# Mutating a nanobody at its interface with ribosomal protein uL23

The target was the large ribosomal subunit protein uL23 from Mycoplasmatota, or possibly one domain of it: MAKVVDAKYYDLLRTPIITENSMQLVESANRYTFKVPKTANKVEIKKAVEAVFGVEVIKVNTITVLPKYKKVGKYAGLKPGYKKAIVQLKEGQKIPAFAV

The starting binder was a 113-residue nanobody (VHH): QVQLQESGGGLVQPGGSLRLSCAASGTIRSFYFVGWYRQAPGKERELVASIITEDRILYAESVEGRFTISRDNVKNTLYLQMNSLKPEDTAMYYCRDKIYESWGQGTQVTVSS

Here is the predicted structure of the unmutated complex.
Amino acid sequence: MAKVVDAKYYDLLRTPIITENSMQLVESANRYTFKVPKTANKVEIKKAVEAVFGVEVIKVNTITVLPKYKKVGKYAGLKPGYKKAIVQLKEGQKIPAFAV
Amino acid sequence: QVQLQESGGGLVQPGGSLRLSCAASGTIRSFYFVGWYRQAPGKERELVASIITEDRILYAESVEGRFTISRDNVKNTLYLQMNSLKPEDTAMYYCRDKIYESWGQGTQVTVSS
Repeated sequence: MAKVVDAKYYDLLRTPIITENSMQLVESANRYTFKVPKTANKVEIKKAVEAVFGVEVIKVNTITVLPKYKKVGKYAGLKPGYKKAIVQLKEGQKIPAFAV
Repeated sequence: QVQLQESGGGLVQPGGSLRLSCAASGTIRSFYFVGWYRQAPGKERELVASIITEDRILYAESVEGRFTISRDNVKNTLYLQMNSLKPEDTAMYYCRDKIYESWGQGTQVTVSS
């Protein structure tokens, strides 16, 4: 049966980030953006993207996004921080699911 | 922005089959980064199966060979065919869209003799 991807790698890539800015990076620089756990390092992120999408990652940049205060109705709480990973693929490779 | 609604759960005997459906609204794009999670009482929600891209599908080891994920882009619906069900498959099953960070409400699957 089809066993395509190790689940730990899929769960490490928490959320594909699709915004106007991130899509510009896809088009101009072949760079794709994901939310990852704050504890993820660049080696783990590279392995996860390569395993999940079957591509070759040539560069990984990370940005730590700090927790933010968030008010919901009359209650307030801290919105958890995360790590933003920007990965660049080998020339000619793409992740089609990021098409708008 | 995407609303997800599961259906098709129920009570079934071990070895039986069920087909879960997840109807999506609000988007016309193809179903990528969508899948099924489940949560048994007292356990963390775990991945069951996901359609990652057009040609990449993921199954948890515990369901490989027994469950099949599929989609109907015309109906905007995600399916989970569950065969050879076991008591340990008993859980609330949730549809998940990673891009919109959306969860469905869940549908209960109970496998017991």

The site combined the target's N-terminal stretch, including Y10, with a hydrophobic surface formed by V52, F53, A97 and F98. The binder's CDR2 lay against Y10, V52 and F53, its CDR1 reached toward A97 and F98, and its CDR3 met the segment from Y10 to I18. Residues are numbered sequentially along each chain, not by an antibody scheme.

All structures and binding effects described here were computed, and none was measured. Each step made one mutation in the running best and was judged against that design.

## CDR2 between the target's N-terminus and F53

The first step was I52V, at a binder residue that packed against target Y10, V52 and F53. This mutation was predicted to improve binding and was carried forward. The valine kept the same partners, and binder D55 gained a backbone hydrogen bond to target M1. The smaller hydrophobic side chain may have let the loop settle closer to the target's N-terminus.

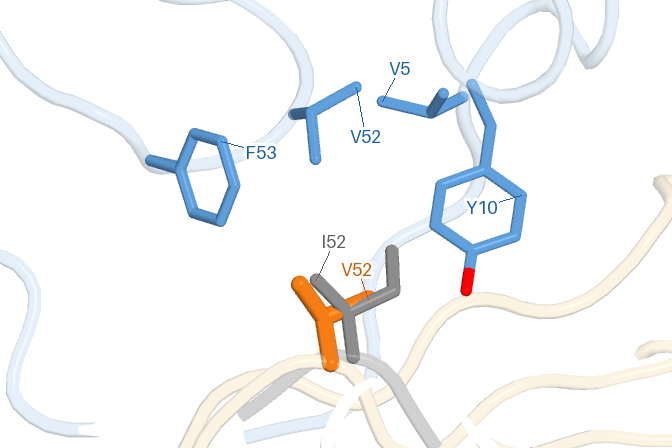
Binder I52V beside target V5, Y10, V52 and F53, with the old side chain in gray, the new one in orange and target residues in blue. These views use one predicted model apiece and draw its polar contacts as dashes; only those that persist from model to model count as bonds in the text.

S50V replaced a binder serine that both touched and hydrogen-bonded to target Y10. Its computed effect on binding was neutral, so the serine stayed. Valine gave up the hydrogen bond but still rested against Y10, and binder K98 picked up a contact with target R14. The serine hydroxyl therefore appeared dispensable when another small side chain filled the space.

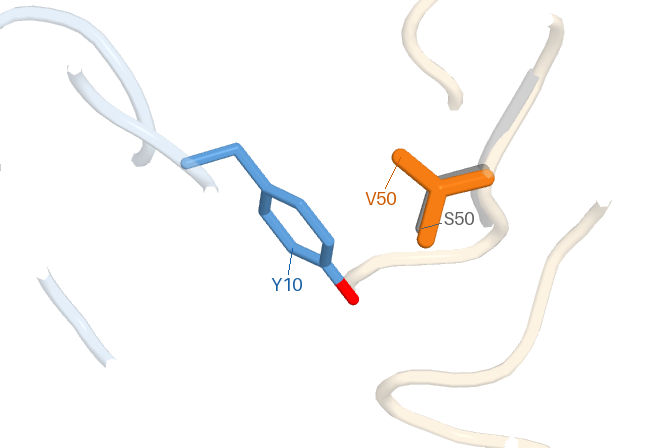
Binder S50V next to target Y10.

Binder I57, whose backbone hydrogen-bonded to that of target K3, was then changed by I57T. The model indicated a probable improvement, and this variant became the running best. T57 paired its backbone with both M1 and K3, while binder Y59 gained a backbone bond to target V5. Binder Y37 also met target Y10, and binder L58 met target V52. Threonine suits extended strands and is more polar than isoleucine, so it may have supported a longer pairing with the target's N-terminal strand.

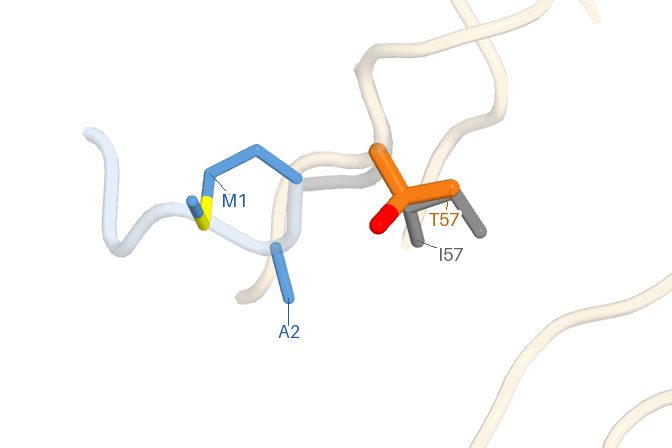
Binder I57T near target M1 and A2.

L58T altered the neighboring binder leucine, which lay against target V5, Y10 and V52. For this variant, predicted affinity declined, and the leucine was retained. Threonine reached only V5. Contacts shifted elsewhere too, with binder F33 gaining target Y10 but losing A97 and F98. The short, polar side chain probably left the hydrophobic space between V5, Y10 and V52 underfilled.

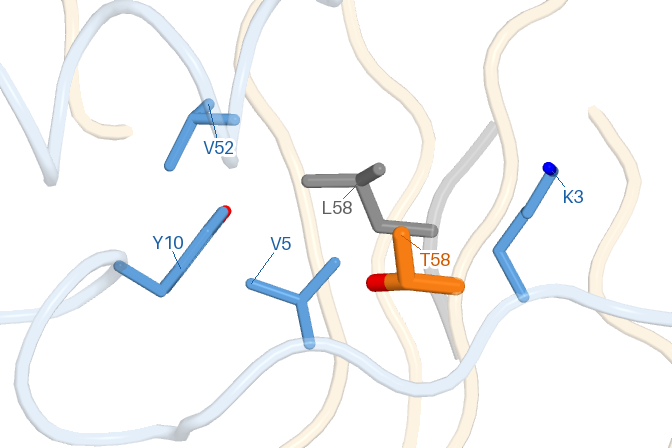
Binder L58T among target K3, V5, Y10 and V52.

L58Y put a tyrosine in place of the same leucine and its contacts with target V5, Y10 and V52. This mutation was expected to worsen binding greatly and was dropped. The tyrosine touched target K3, V5 and V52 and hydrogen-bonded to the V52 backbone, but it lost Y10. Binder D55 lost its bond to target M1, and binder R56 sat close to the similarly charged target K3. The bulky ring seemed to disturb the loop more than its new hydrogen bond could offset.

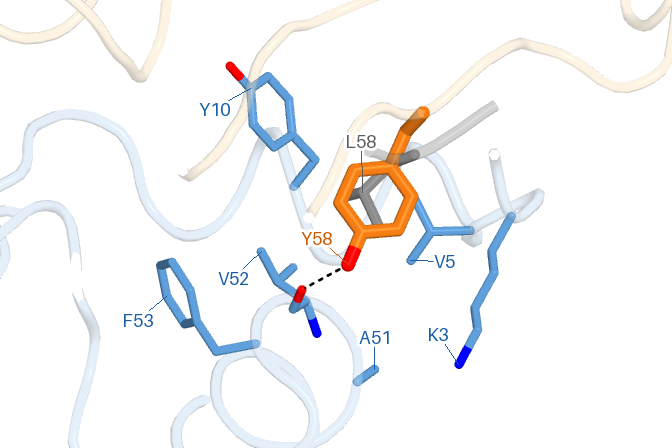
Binder L58Y with target K3, V5, Y10, A51, V52 and F53.

Binder R56 hydrogen-bonded to the backbone of target A51 and V52 and lay across V52 and F53. The next step was R56K. Its modelled effect was a reduction in binding, so arginine remained. Lysine kept only the packing against V52, and binder D55 and T57 lost their bonds to target M1. Positive charge alone was apparently insufficient, perhaps because arginine's flat guanidinium group can address neighboring backbone carbonyls at once.

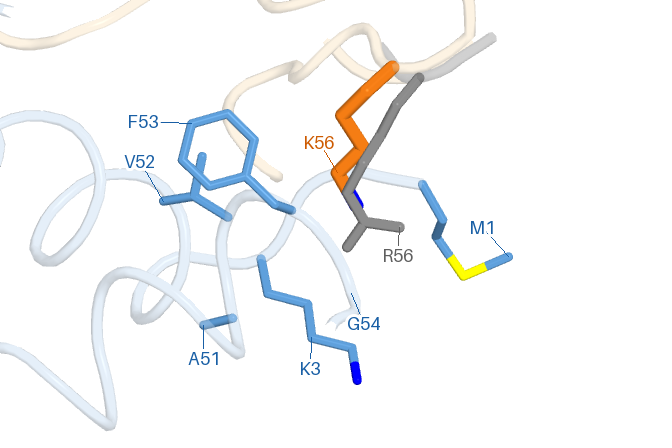
Binder R56K near target M1, K3, A51, V52, F53 and G54.

## CDR1 and the rim of the site

S30N changed a binder serine that had no lasting contact with the target. The prediction was a probable wash, and the mutation was not kept. Asparagine likewise found no stable partner, although binder R29 lost its contact with target I18. An exchange of small polar residues away from the target presumably offered little to gain or lose.

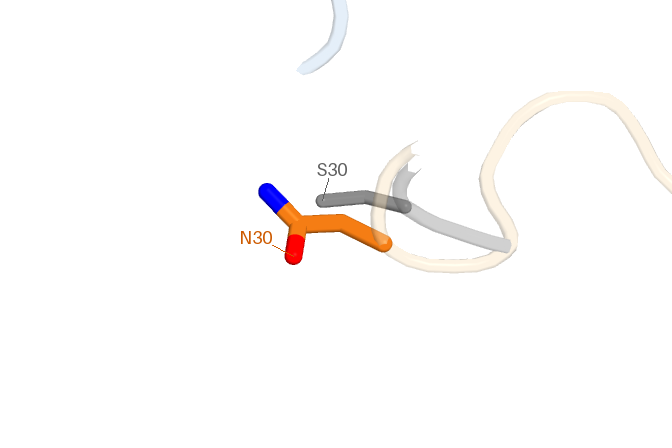
Binder S30N, with no target residue near enough to be drawn.

## Side chains around target Y10

In CDR3, binder K98 packed against target Y10 and hydrogen-bonded to the backbone of Y10 and L13. This step introduced K98Q. For the glutamine variant, computed affinity fell sharply, and lysine was retained. The binder could not be placed reliably, so no new contacts could be assigned. A likely reason was the loss of a long, positively charged side chain suited to the backbone carbonyls there.

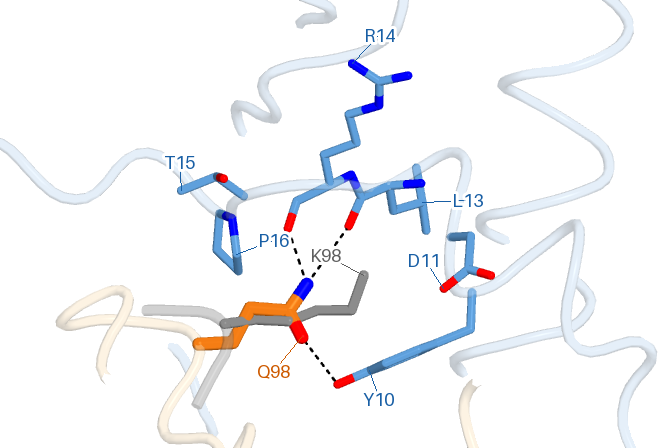
Binder K98Q with target Y10, D11, L13, R14, T15 and P16.

S50R exchanged the binder serine that touched and hydrogen-bonded to target Y10 for an arginine. This mutation was predicted to weaken binding severely and was set aside. The model gave no dependable arrangement for the complex. Since valine had been tolerated here, the position probably had room for a small residue but not for a long, charged one.

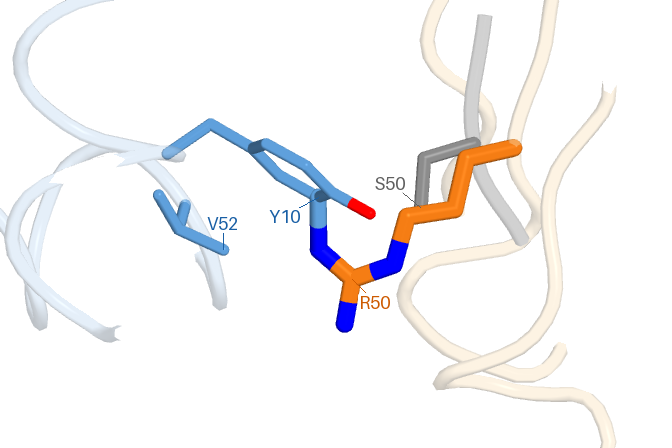
Binder S50R near target Y10 and V52.

## Contacts with target A97 and V5

Binder Y32 in CDR1 rested against target A97 and was mutated by Y32L. The expected effect on binding was neutral, leaving the running best unchanged. Leucine still touched A97, while the contact between binder R29 and target I18 disappeared. A nonpolar surface seemed sufficient here, with no evident need for the ring or its hydroxyl.

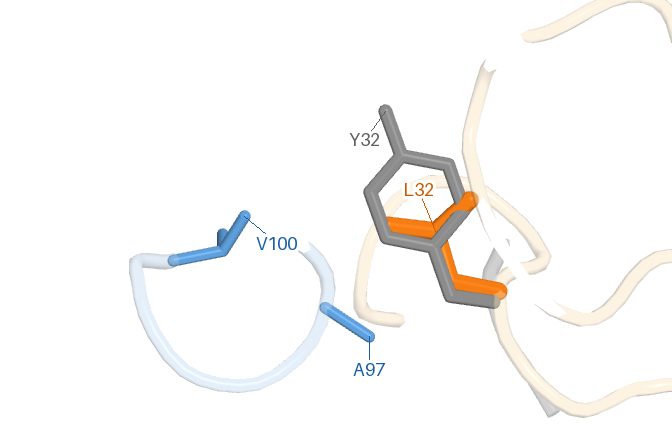
Binder Y32L beside target A97 and V100.

L58F returned to the binder leucine that contacted target V5, Y10 and V52. The calculation pointed to a probable impairment, and leucine again stayed. Phenylalanine kept those partners, but binder D55 and T57 lost their bonds to target M1, and binder Y37 lost target Y10. Together with the threonine and tyrosine results, this suggested a space matched to leucine, where a shorter residue lost packing and a ring displaced its neighbors.

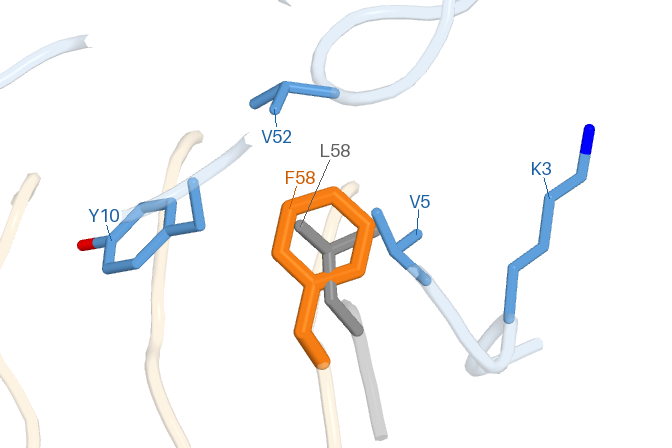
Binder L58F among target K3, V5, Y10 and V52.

## Target backbone sites and the edge near I18

K98N replaced the binder lysine that packed on target Y10 and bonded to the Y10 and L13 backbone. For this variant, predicted affinity dropped steeply, and it was not adopted. Asparagine only grazed target Y10, R14, T15 and P16. Both amides tried here were shorter than lysine and uncharged, so the results did not separate the need for reach from the need for charge.

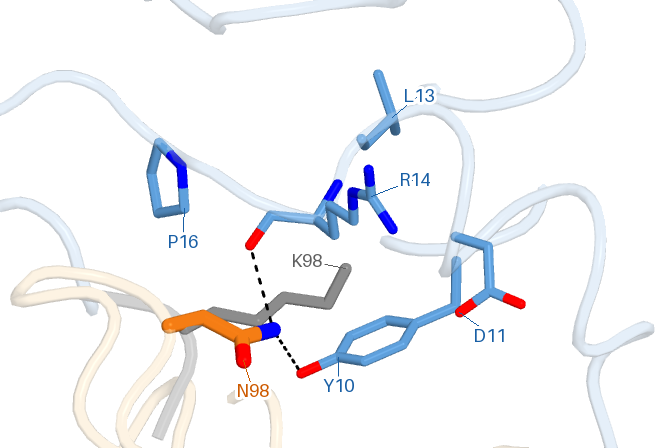
Binder K98N with target Y10, D11, L13, R14 and P16.

R56Y substituted the binder arginine that bonded to the target A51 and V52 backbone and covered V52 and F53. This mutation was computed to worsen binding markedly and was discarded. No trustworthy bound structure emerged. A rigid ring with a lone hydroxyl probably could not reproduce arginine's reach and hydrogen bonding.

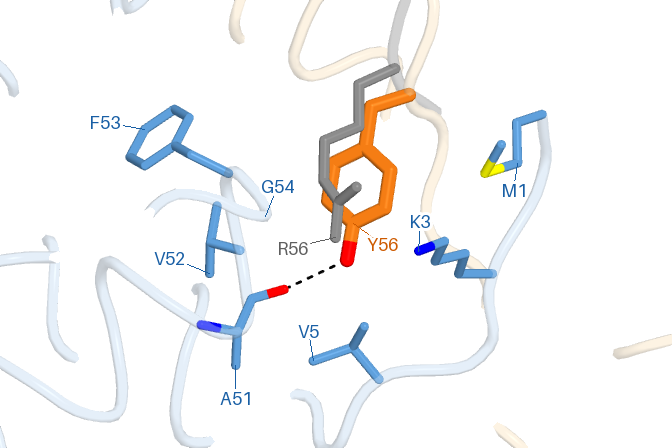
Binder R56Y near target M1, K3, V5, A51, V52, F53 and G54.

R29S shortened a binder CDR1 residue that lay against target I18. Its predicted effect was neutral, and the running best kept its arginine. Serine made no persistent contact. The I18 contact had also vanished with S30N and Y32L at no clear cost, so it probably contributed little.

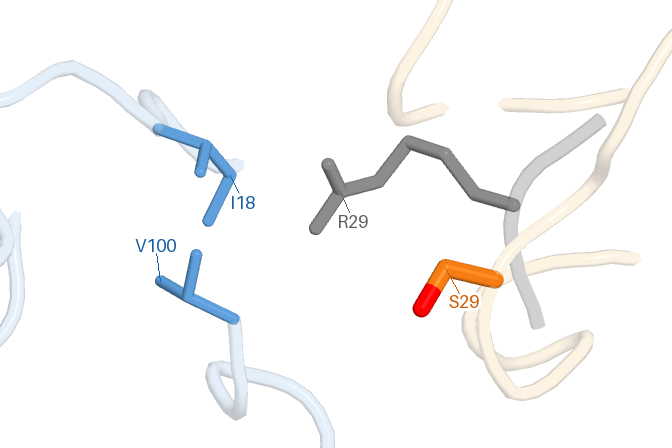
Binder R29S near target I18 and V100.

R56H again replaced the binder arginine that engaged target A51, V52 and F53. The model indicated a probable large impairment, so arginine was kept. Histidine retained a hydrogen bond to the V52 backbone and touched F53, but it lost the bond to A51 and the packing on V52. Binder Y37 and R29 also lost target Y10 and I18, respectively. Like lysine and tyrosine, histidine seemed unable to supply arginine's combination of length and multiple hydrogen-bond donors.

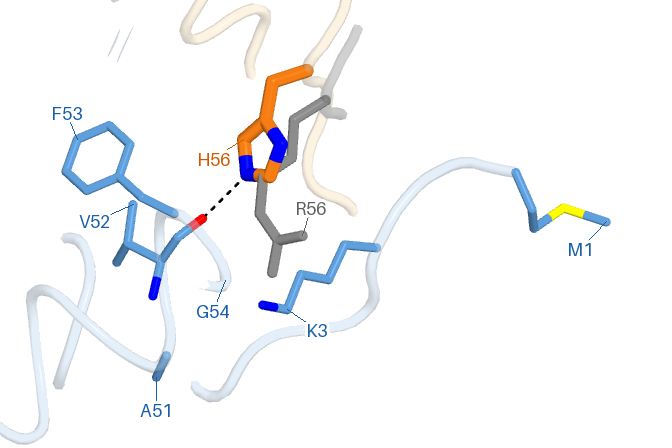
Binder R56H near target M1, K3, A51, V52, F53 and G54.

## The surface from target P96 to F98

E54P changed a binder glutamate in the CDR2 turn that had no consistent target contact. For this variant, modelled affinity improved, and it became the running best. The proline packed against target P96. It may have helped by adding a nonpolar contact, by stiffening the turn, or by removing a charge beside a hydrophobic surface.

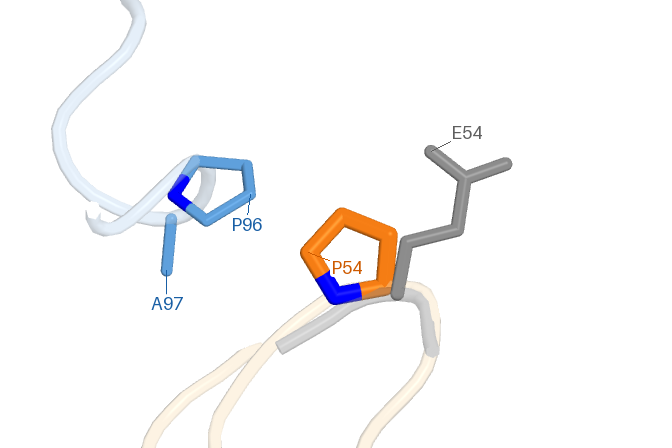
Binder E54P beside target P96 and A97.

F33M replaced a binder phenylalanine in CDR1 that contacted target P16, F53, A97 and F98. This mutation was expected to leave binding about the same and was not carried forward. Methionine kept P16 and F53 and traded A97 and F98 for Y10, while binder L58 lost its contact with Y10. A flexible hydrophobic chain apparently filled this region about as well as the ring.

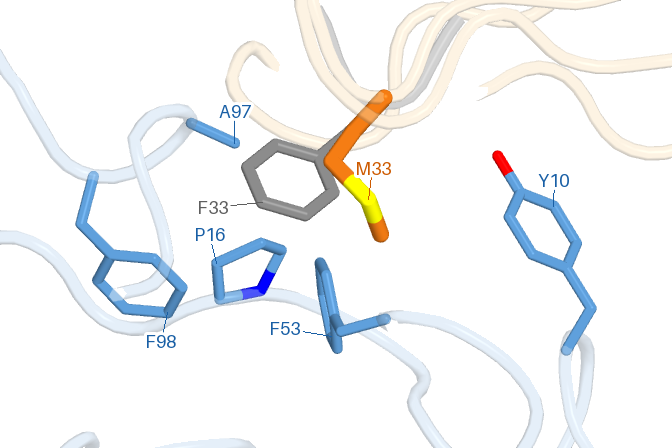
Binder F33M among target Y10, P16, F53, A97 and F98.

## The resulting design

The best design overall carried I52V, I57T and E54P, all in CDR2. It was predicted to bind far better than the starting nanobody, although confidence in its modelled interface was only moderate.

Its sequence was: QVQLQESGGGLVQPGGSLRLSCAASGTIRSFYFVGWYRQAPGKERELVASIVTPDRTLYAESVEGRFTISRDNVKNTLYLQMNSLKPEDTAMYYCRDKIYESWGQGTQVTVSS

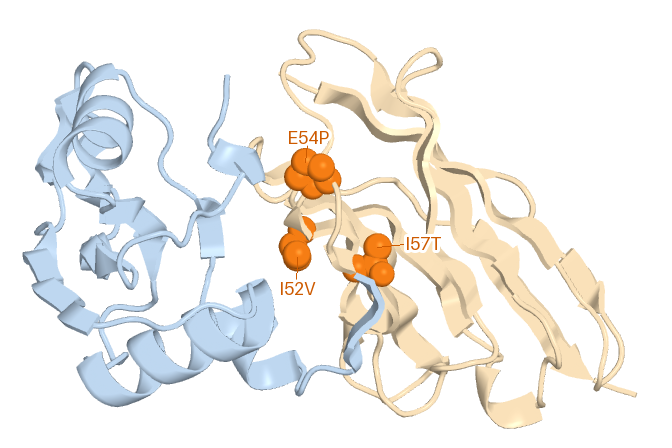
The whole final complex, with the target in pale blue, the binder in pale orange and the side chains that differ from the start as orange spheres.

## What the target favored in a binder

The predictions favored a binder anchored by two long, basic side chains directed at target backbone. These were R56, against target A51 and V52, and K98, against target Y10 and L13. Every replacement tried at either position lowered predicted binding, even lysine for arginine.

In CDR2, the models preferred closely fitted hydrophobic residues: leucine at binder position 58 between target V5, Y10 and V52, and valine over isoleucine at position 52. They also favored threonine at 57, where the binder's backbone paired with the target's N-terminal strand, and proline at 54 against target P96. Binder position 50 accepted a small residue, either serine or valine. CDR1 was more permissive, tolerating other hydrophobic side chains at 32 and 33 and small polar ones at 29 and 30.

The changes to avoid, according to the predictions, were aromatic rings or a short polar residue at binder position 58, a long charged residue at 50, and loss of the arginine at 56 or the lysine at 98.